Nanobody variants against RadC

The target is the DNA repair protein RadC from Alcaligenaceae, possibly a single domain of it.

Target sequence: MNRPAVVRDFCISLLSHEVVEKCLLLLVNTRHQLIHHEEASRGTLNQTAVYPREIAATALRHNAWGVILAHNHPSGLAQPSLADIQLTQQLRRGLALLDIRLVDHIIVAGATAISLAELGKL

Starting nanobody, numbered sequentially like the target rather than by an antibody scheme: EVQLQASGGGFVQPGGSLRLSCAASGSSISTYVMGWFRQAPGKEREFVSAIDNDPSKNSYYADSVKGRFTISRDNSKNTVYLQMNSLRAEDTATYYCAPISLWADYDDPDYWGQGTQVTVSS

Computed backbone of the complex, before any changes:
Amino acid sequence: MNRPAVVRDFCISLLSHEVVEKCLLLLVNTRHQLIHHEEASRGTLNQTAVYPREIAATALRHNAWGVILAHNHPSGLAQPSLADIQLTQQLRRGLALLDIRLVDHIIVAGATAISLAELGKL
Amino acid sequence: EVQLQASGGGFVQPGGSLRLSCAASGSSISTYVMGWFRQAPGKEREFVSAIDNDPSKNSYYADSVKGRFTISRDNSKNTVYLQMNSLRAEDTATYYCAPISLWADYDDPDYWGQGTQVTVSS
């Protein structure tokens, strides 16, 4: 049985009705509380849509402890693509060089959400 | 550390209204994205609504409550509110308020504290 984390339900509320791919950046403090969120990109999620430098700058402006990416699959299939996994791992490595923690990547499809961290794909 | 107390629950007939309050103490909630959650007997806790911090104060709702519930906040009183209109039997639950958090497990009693009971019955 999938037990939703609070942040995953919030991501579902933001993304479940989106008809195009949309990527959100969520910023958390050391107590893992959400302190800021914003749209990172629209359209197909790929390396030209999100950049570690820009994510790090936003995280620093808000004094964030870590960042979470969230995006939707308008298809309704939550399973991450190989491209999703590769992008996530590249972003995590890039952010780590800037001392920014990528805590998770959440994929929303309809009323469901999956965590790449829980799948071991981070 | 913020401490939160939800109140304002009660008995109401279908179609009625209630206003819940969530008073915070210990520290300010003005920097947090705040949420309302509920748990009906025999069911898992679920997301109801969330509200951004200043300046935007955008609000978000689960599909089951859109158009009927309104979340608001008054940072000068360190309080979040949930106005519940057109109540239905399925809204019967204990309602909780909390910051949106990555690590809050829905089963963590230390995170949730006490809630306020809403009972909708003819």

All structures here are modeled, and every statement about binding is a prediction from those models, not a measurement.

1. Relative to the starting design, the binder replacements p.Tyr32Arg, p.Ala50Met and p.Asp107Ser together seem to leave predicted complex formation unaffected. In CDR1, Arg32 still touches target Gln33 but loses the tyrosine's hydrogen bond to it. In CDR2, the longer Met50 reaches beyond target Phe10 to Leu14 and His37. Position 107, in CDR3, makes no steady contact either way. The pose shifts: binder Val33 trades target Phe10 for Ile35, His36 and His37, and framework contacts with target Val6 and Asp9 are lost. Gains and losses may cancel, and the starting design is kept.

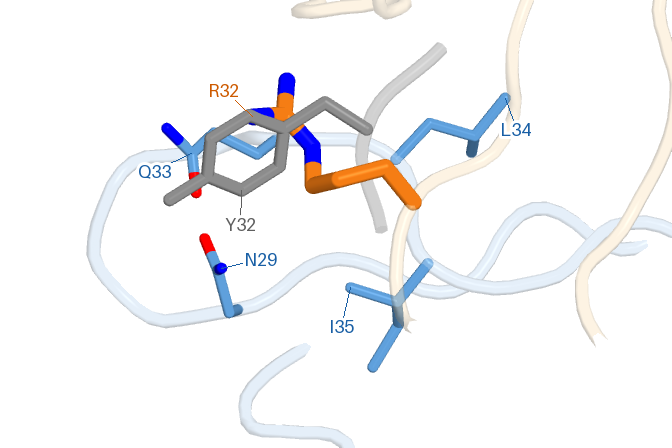
Close-up of p.Tyr32Arg, with the old side chain gray, the new one orange, and target Asn29, Gln33, Leu34 and Ile35 blue. The close-ups each come from a single predicted structure, whose polar contacts are dashed; the text follows the consensus of the predictions, so the two can differ.

2. With p.Leu102Ile, predicted binding goes up. This CDR3 residue sits against target Val7, His32, Ile68 and Val103, a largely nonpolar patch, and forms a backbone hydrogen bond with target His32. Isoleucine keeps all of this and adds target Val28, while binder Ser101 loses its side contact with target Gln33. The differently branched side chain may fit the patch better. This variant becomes the best design so far.

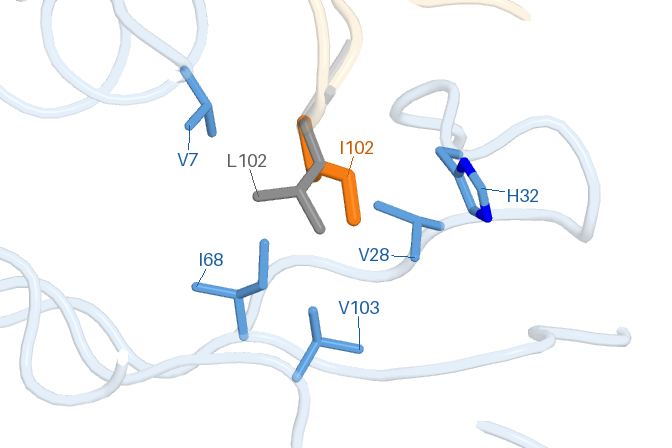
Close-up of p.Leu102Ile with target Val7, Val28, His32, Ile68 and Val103.

3. The replacement p.Val33Thr is flagged for a large predicted loss of affinity. Both residues at this CDR1 position touch target Phe10 and Leu34 and pair with the Leu34 backbone, so the contacts alone do not explain the drop. Threonine is close to valine in shape but exchanges a methyl for a hydroxyl, which is probably costly to bury against nonpolar neighbors. Val33 stays.

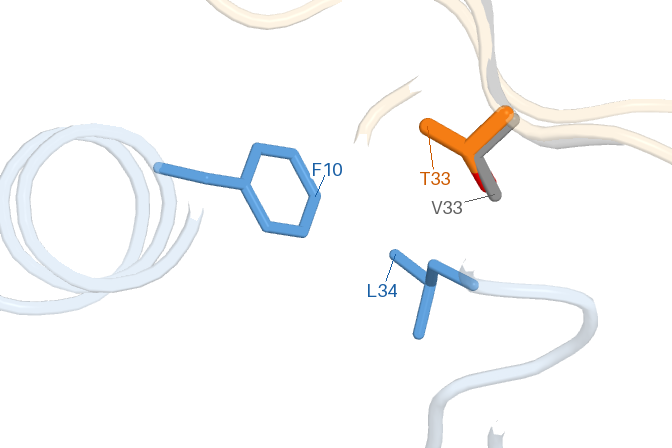
Close-up of p.Val33Thr with target Phe10 and Leu34.

4. For p.Tyr32Phe, the predicted call is essentially no effect on binding. Removing the hydroxyl removes the hydrogen bond to target Gln33, while the ring still rests against that residue. The bond therefore appears to add little, as is common when water can serve as an alternative partner. The replacement is not adopted.

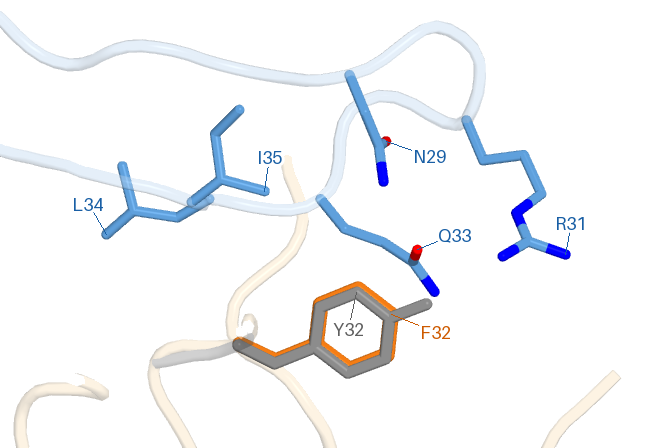
Close-up of p.Tyr32Phe with target Asn29, Arg31, Gln33, Leu34 and Ile35.

5. After p.Tyr32Pro, p.Ile100Tyr and p.Ser101Gly, the binder is expected to have far lower affinity than the best design so far. Beforehand, binder Tyr32 bonds to target Gln33 and Ser101 to the target His32 backbone, while Ile100, in CDR3, lies against target Val6, Phe10 and Leu34 and pairs with the Leu34 backbone. The variant cannot be placed reliably on the target, so its contacts are unknown. Proline restricts the backbone, tyrosine adds bulk and glycine adds flexibility, and any of these could be responsible. None is kept.

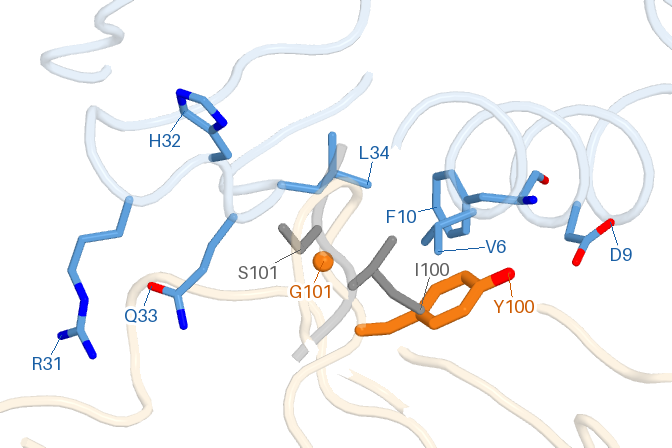
Close-up of p.Ile100Tyr and p.Ser101Gly with target Val6, Asp9, Phe10, Arg31, His32, Gln33 and Leu34.

6. The p.Tyr32Ile variant shows improved binding in the model. Like phenylalanine, isoleucine touches target Gln33 without a hydrogen bond. Elsewhere, binder Trp103 gains contact with target Trp65. Since phenylalanine brings no benefit, losing the hydroxyl is unlikely to be the reason. A compact, branched, nonpolar side chain may suit this part of CDR1 better than a ring. Ile32 joins Ile102 in the best design so far.

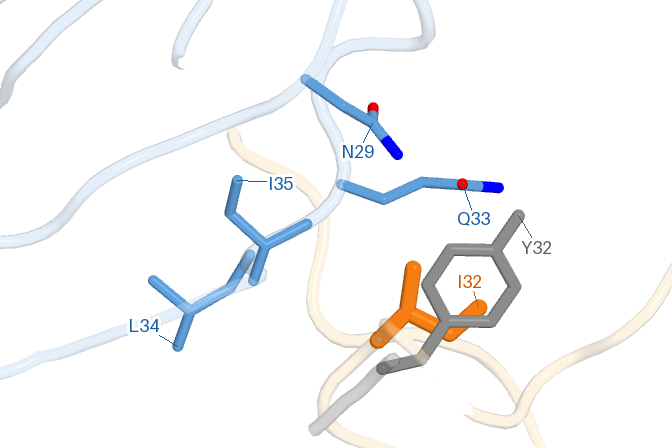
Close-up of p.Tyr32Ile with target Asn29, Gln33, Leu34 and Ile35.

7. Relative to this updated design, p.Val33Thr seems to strongly disfavor predicted complex formation. Threonine keeps its contact and backbone pairing with target Leu34 and adds a hydrogen bond to that backbone, but it no longer touches target Phe10. Binder Asp52 also eases away from target His37, and binder Trp103 from target Trp65. A large loss in both backgrounds suggests that position 33 needs nonpolar character, for which an extra hydrogen bond is no substitute. Val33 is retained.

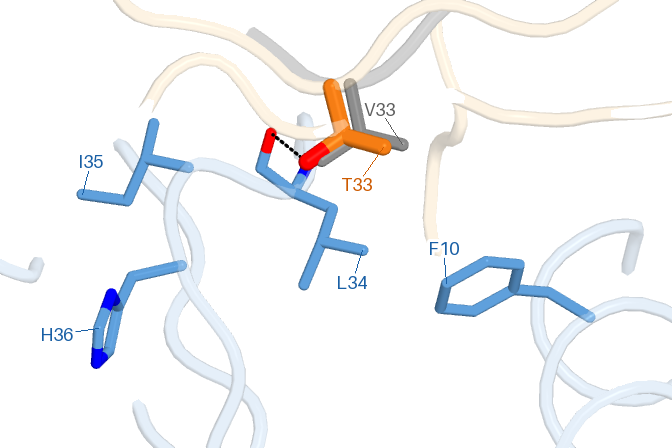
Close-up of p.Val33Thr with target Phe10, Leu34, Ile35 and His36.

8. With p.Asp52Ser, predicted binding goes down. In CDR2, aspartate touches target His37 and forms a hydrogen bond with it, whereas serine makes no lasting contact with the target. A carboxylate is a good partner for a histidine ring, and the short, neutral serine probably cannot reach it. Asp52 stays.

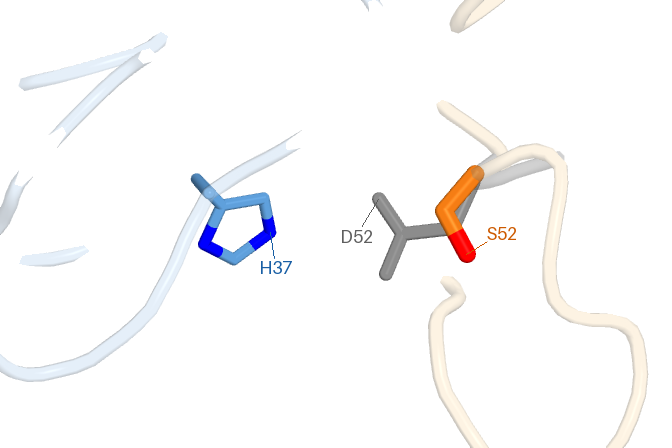
Close-up of p.Asp52Ser with target His37.

9. The CDR3 combination p.Pro99Arg, p.Tyr106Asn and p.Asp107Asn is flagged for a large predicted affinity loss. Arg99 touches target Gln33, as proline does. Asn106 keeps the hydrogen bond to target Asp9 but exchanges the ring's contacts with target Val6 and Asp9 for one with Pro4. Asn107 loses the bond that Asp107 makes to target Asn2 in the best design so far. Other contacts rearrange, with binder Tyr60 leaving target Phe10 and binder Ser101 losing its bond to the target His32 backbone. Lost aromatic coverage and a less rigid loop are both plausible causes, but they cannot be separated. The set is dropped.

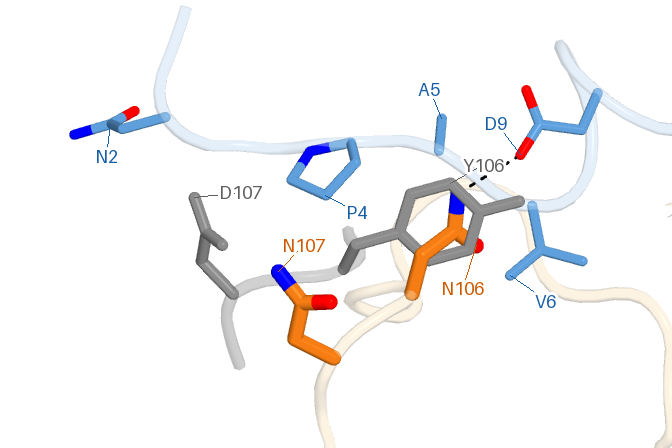
Close-up of p.Tyr106Asn and p.Asp107Asn with target Asn2, Pro4, Ala5, Val6 and Asp9.

10. For p.Ile102Val, the predicted call is no appreciable change in binding. The smaller valine keeps the backbone bond to target His32 and still touches His32 and Ile68, but no longer reaches target Val7, Val28 or Val103. This argues against the Val28 contact as the explanation for variant 2. The branching near the backbone that valine and isoleucine share may instead account for their advantage over leucine. Ile102 is kept.

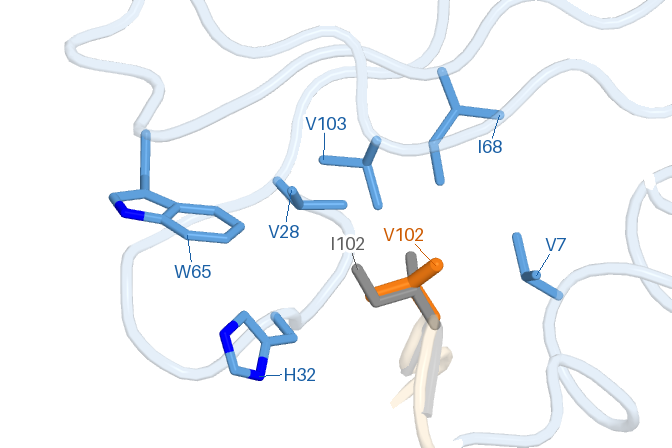
Close-up of p.Ile102Val with target Val7, Val28, His32, Trp65, Ile68 and Val103.

11. After p.Trp103Asp, the binder is expected to be on a par with the best design so far in affinity. At this CDR3 position, tryptophan leans against target His32 and Trp65. Aspartate gives up Trp65 but still touches His32 and forms a hydrogen bond with it. A polar interaction can apparently stand in for the large ring, so the Trp65 contact seems dispensable. The replacement is not carried forward.

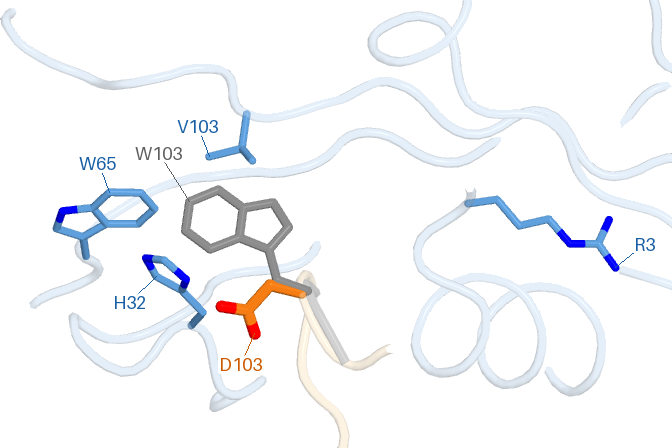
Close-up of p.Trp103Asp with target Arg3, His32, Trp65 and Val103.

12. The variant with p.Ile32Thr, p.Ala104Lys and p.Asp107Glu shows greatly reduced binding in the model. Thr32 still touches target Gln33. In CDR3, Ala104 sits snugly against target Val6 with a backbone hydrogen bond, whereas Lys104 only grazes target Pro4 and Val6. Glu107 loses the bond to target Asn2. A long, charged lysine may be a poor fit beside Val6, though added polarity at position 32 or the change at 107 could also contribute. All are discarded.

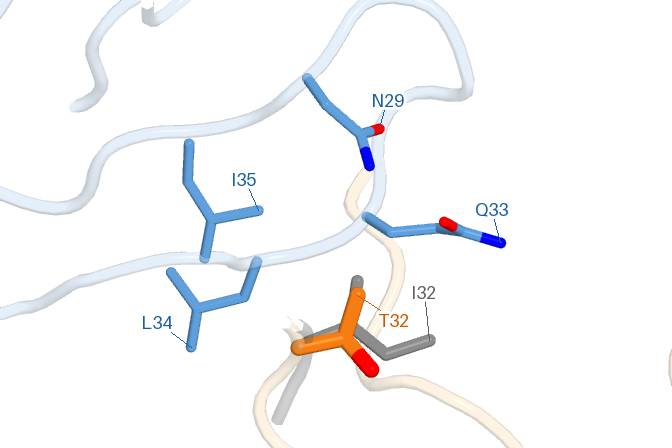
Close-up of p.Ile32Thr with target Asn29, Gln33, Leu34 and Ile35.

13. Relative to the best design so far, p.Ser101Thr seems to leave predicted complex formation about the same. Serine forms a hydrogen bond with the target His32 backbone. Threonine loses that bond but lies against target His32 and Gln33, and is modeled with a backbone bond to target Val7. The exchange appears roughly even, suggesting that this CDR3 site accepts either small hydroxyl-bearing residue. Ser101 stays.

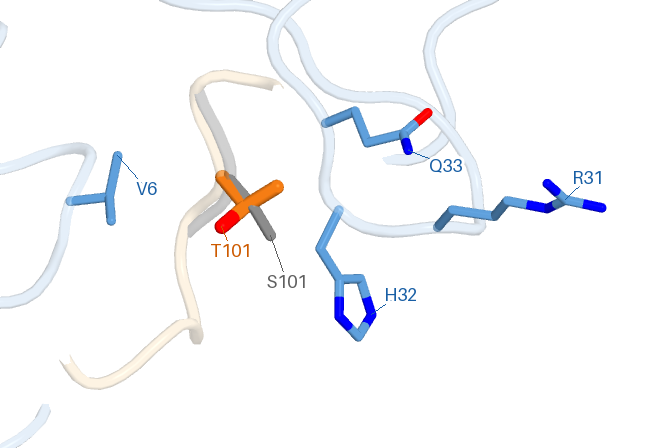
Close-up of p.Ser101Thr with target Val6, Arg31, His32 and Gln33.

14. With p.Asp52Glu, predicted binding goes down. Glutamate keeps both the contact and the hydrogen bond with target His37, and binder Asp107 even gains a salt bridge to target Arg3, so the contacts do not account for the loss. The longer chain may have to adopt a less comfortable shape to make the same bond. Together with the serine result, this suggests that both length and charge matter here. Asp52 is retained.

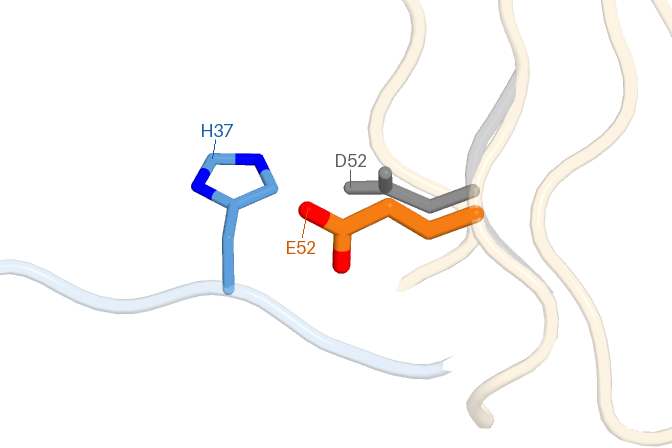
Close-up of p.Asp52Glu with target His37.

15. The combination p.Val33Ile, p.Ile102Tyr and p.Trp103Glu is flagged for a predicted affinity gain. Ile33 keeps valine's interactions with target Phe10 and Leu34 and extends to Ile35 and His36. Tyr102 keeps its backbone bond to target His32 and its contacts with Val7, Ile68 and Val103. It gives up side contacts with target Val28 and His32, but reaches Pro4 and Asp104, forming a hydrogen bond with the latter. Glu103 leaves target Trp65, bonds to target His32 and forms a salt bridge with target Arg3. Binder Ser101 also regains contact with target Gln33. Broader nonpolar contact and well-matched polar partners could both help, but no single replacement can be credited. All three enter the best design so far.

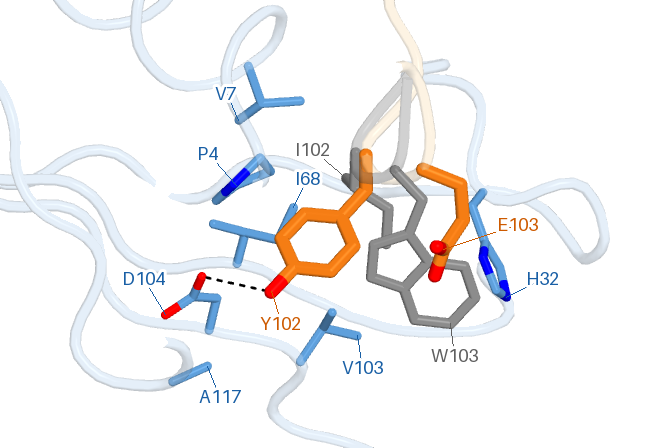
Close-up of p.Ile102Tyr and p.Trp103Glu with target Pro4, Val7, His32, Ile68, Val103, Asp104 and Ala117.

16. For p.Thr31Pro, the predicted call is that binding stays put. Threonine and proline alike only brush target Leu34 and Ile35. This CDR1 position lies at the margin of the interface, which probably explains why even proline is tolerated. Thr31 stays.

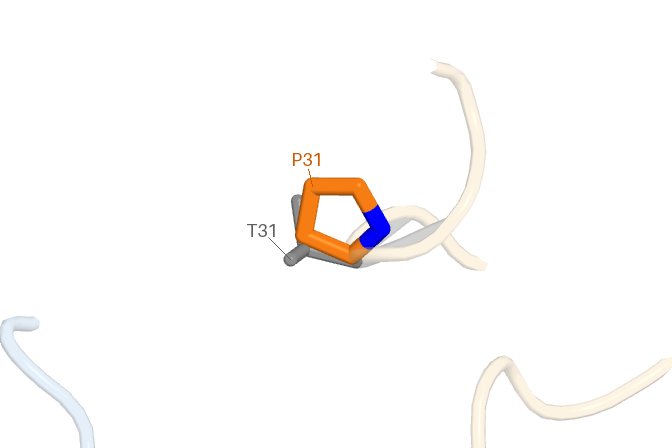
Close-up of p.Thr31Pro, with no target residue near enough to be drawn.

The best design overall is variant 15, which differs from the start by p.Tyr32Ile, p.Val33Ile, p.Leu102Tyr and p.Trp103Glu. Its interface is modeled with confidence, and it is predicted to bind far better than the starting nanobody.

Final sequence: EVQLQASGGGFVQPGGSLRLSCAASGSSISTIIMGWFRQAPGKEREFVSAIDNDPSKNSYYADSVKGRFTISRDNSKNTVYLQMNSLRAEDTATYYCAPISYEADYDDPDYWGQGTQVTVSS

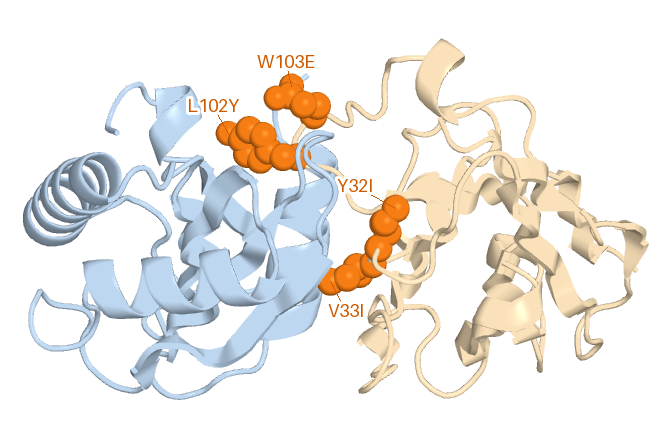
The whole final complex, with the target pale blue, the binder pale orange, and side chains that differ from the start as orange spheres.

The predictions favor a binder that covers the nonpolar surface of target Val6, Phe10 and Leu34 while pairing with the backbone of target His32 and Leu34. Binder positions 33, 100 and 102 form this core, supported by framework Phe37, Phe47, Tyr60 and Trp112, which are never varied. Position 33 needs a nonpolar residue such as valine or isoleucine, and isoleucine is favored over aromatic rings at 32. At 102, isoleucine and valine do about equally well, and tyrosine, able to reach target Asp104, does well in combination with Ile33 and Glu103.

Around the core, the predictions favor aspartate at binder position 52, facing target His37, and accept an acidic residue at 103, near target His32 and Arg3. Position 101 takes serine or threonine, and 31 tolerates proline. The clearest things to avoid are threonine at 33 and serine or glutamate at 52. Binder Pro99, Ile100, Ala104 and Tyr106 are safest left alone, although the large predicted losses on replacing them all come from combined changes.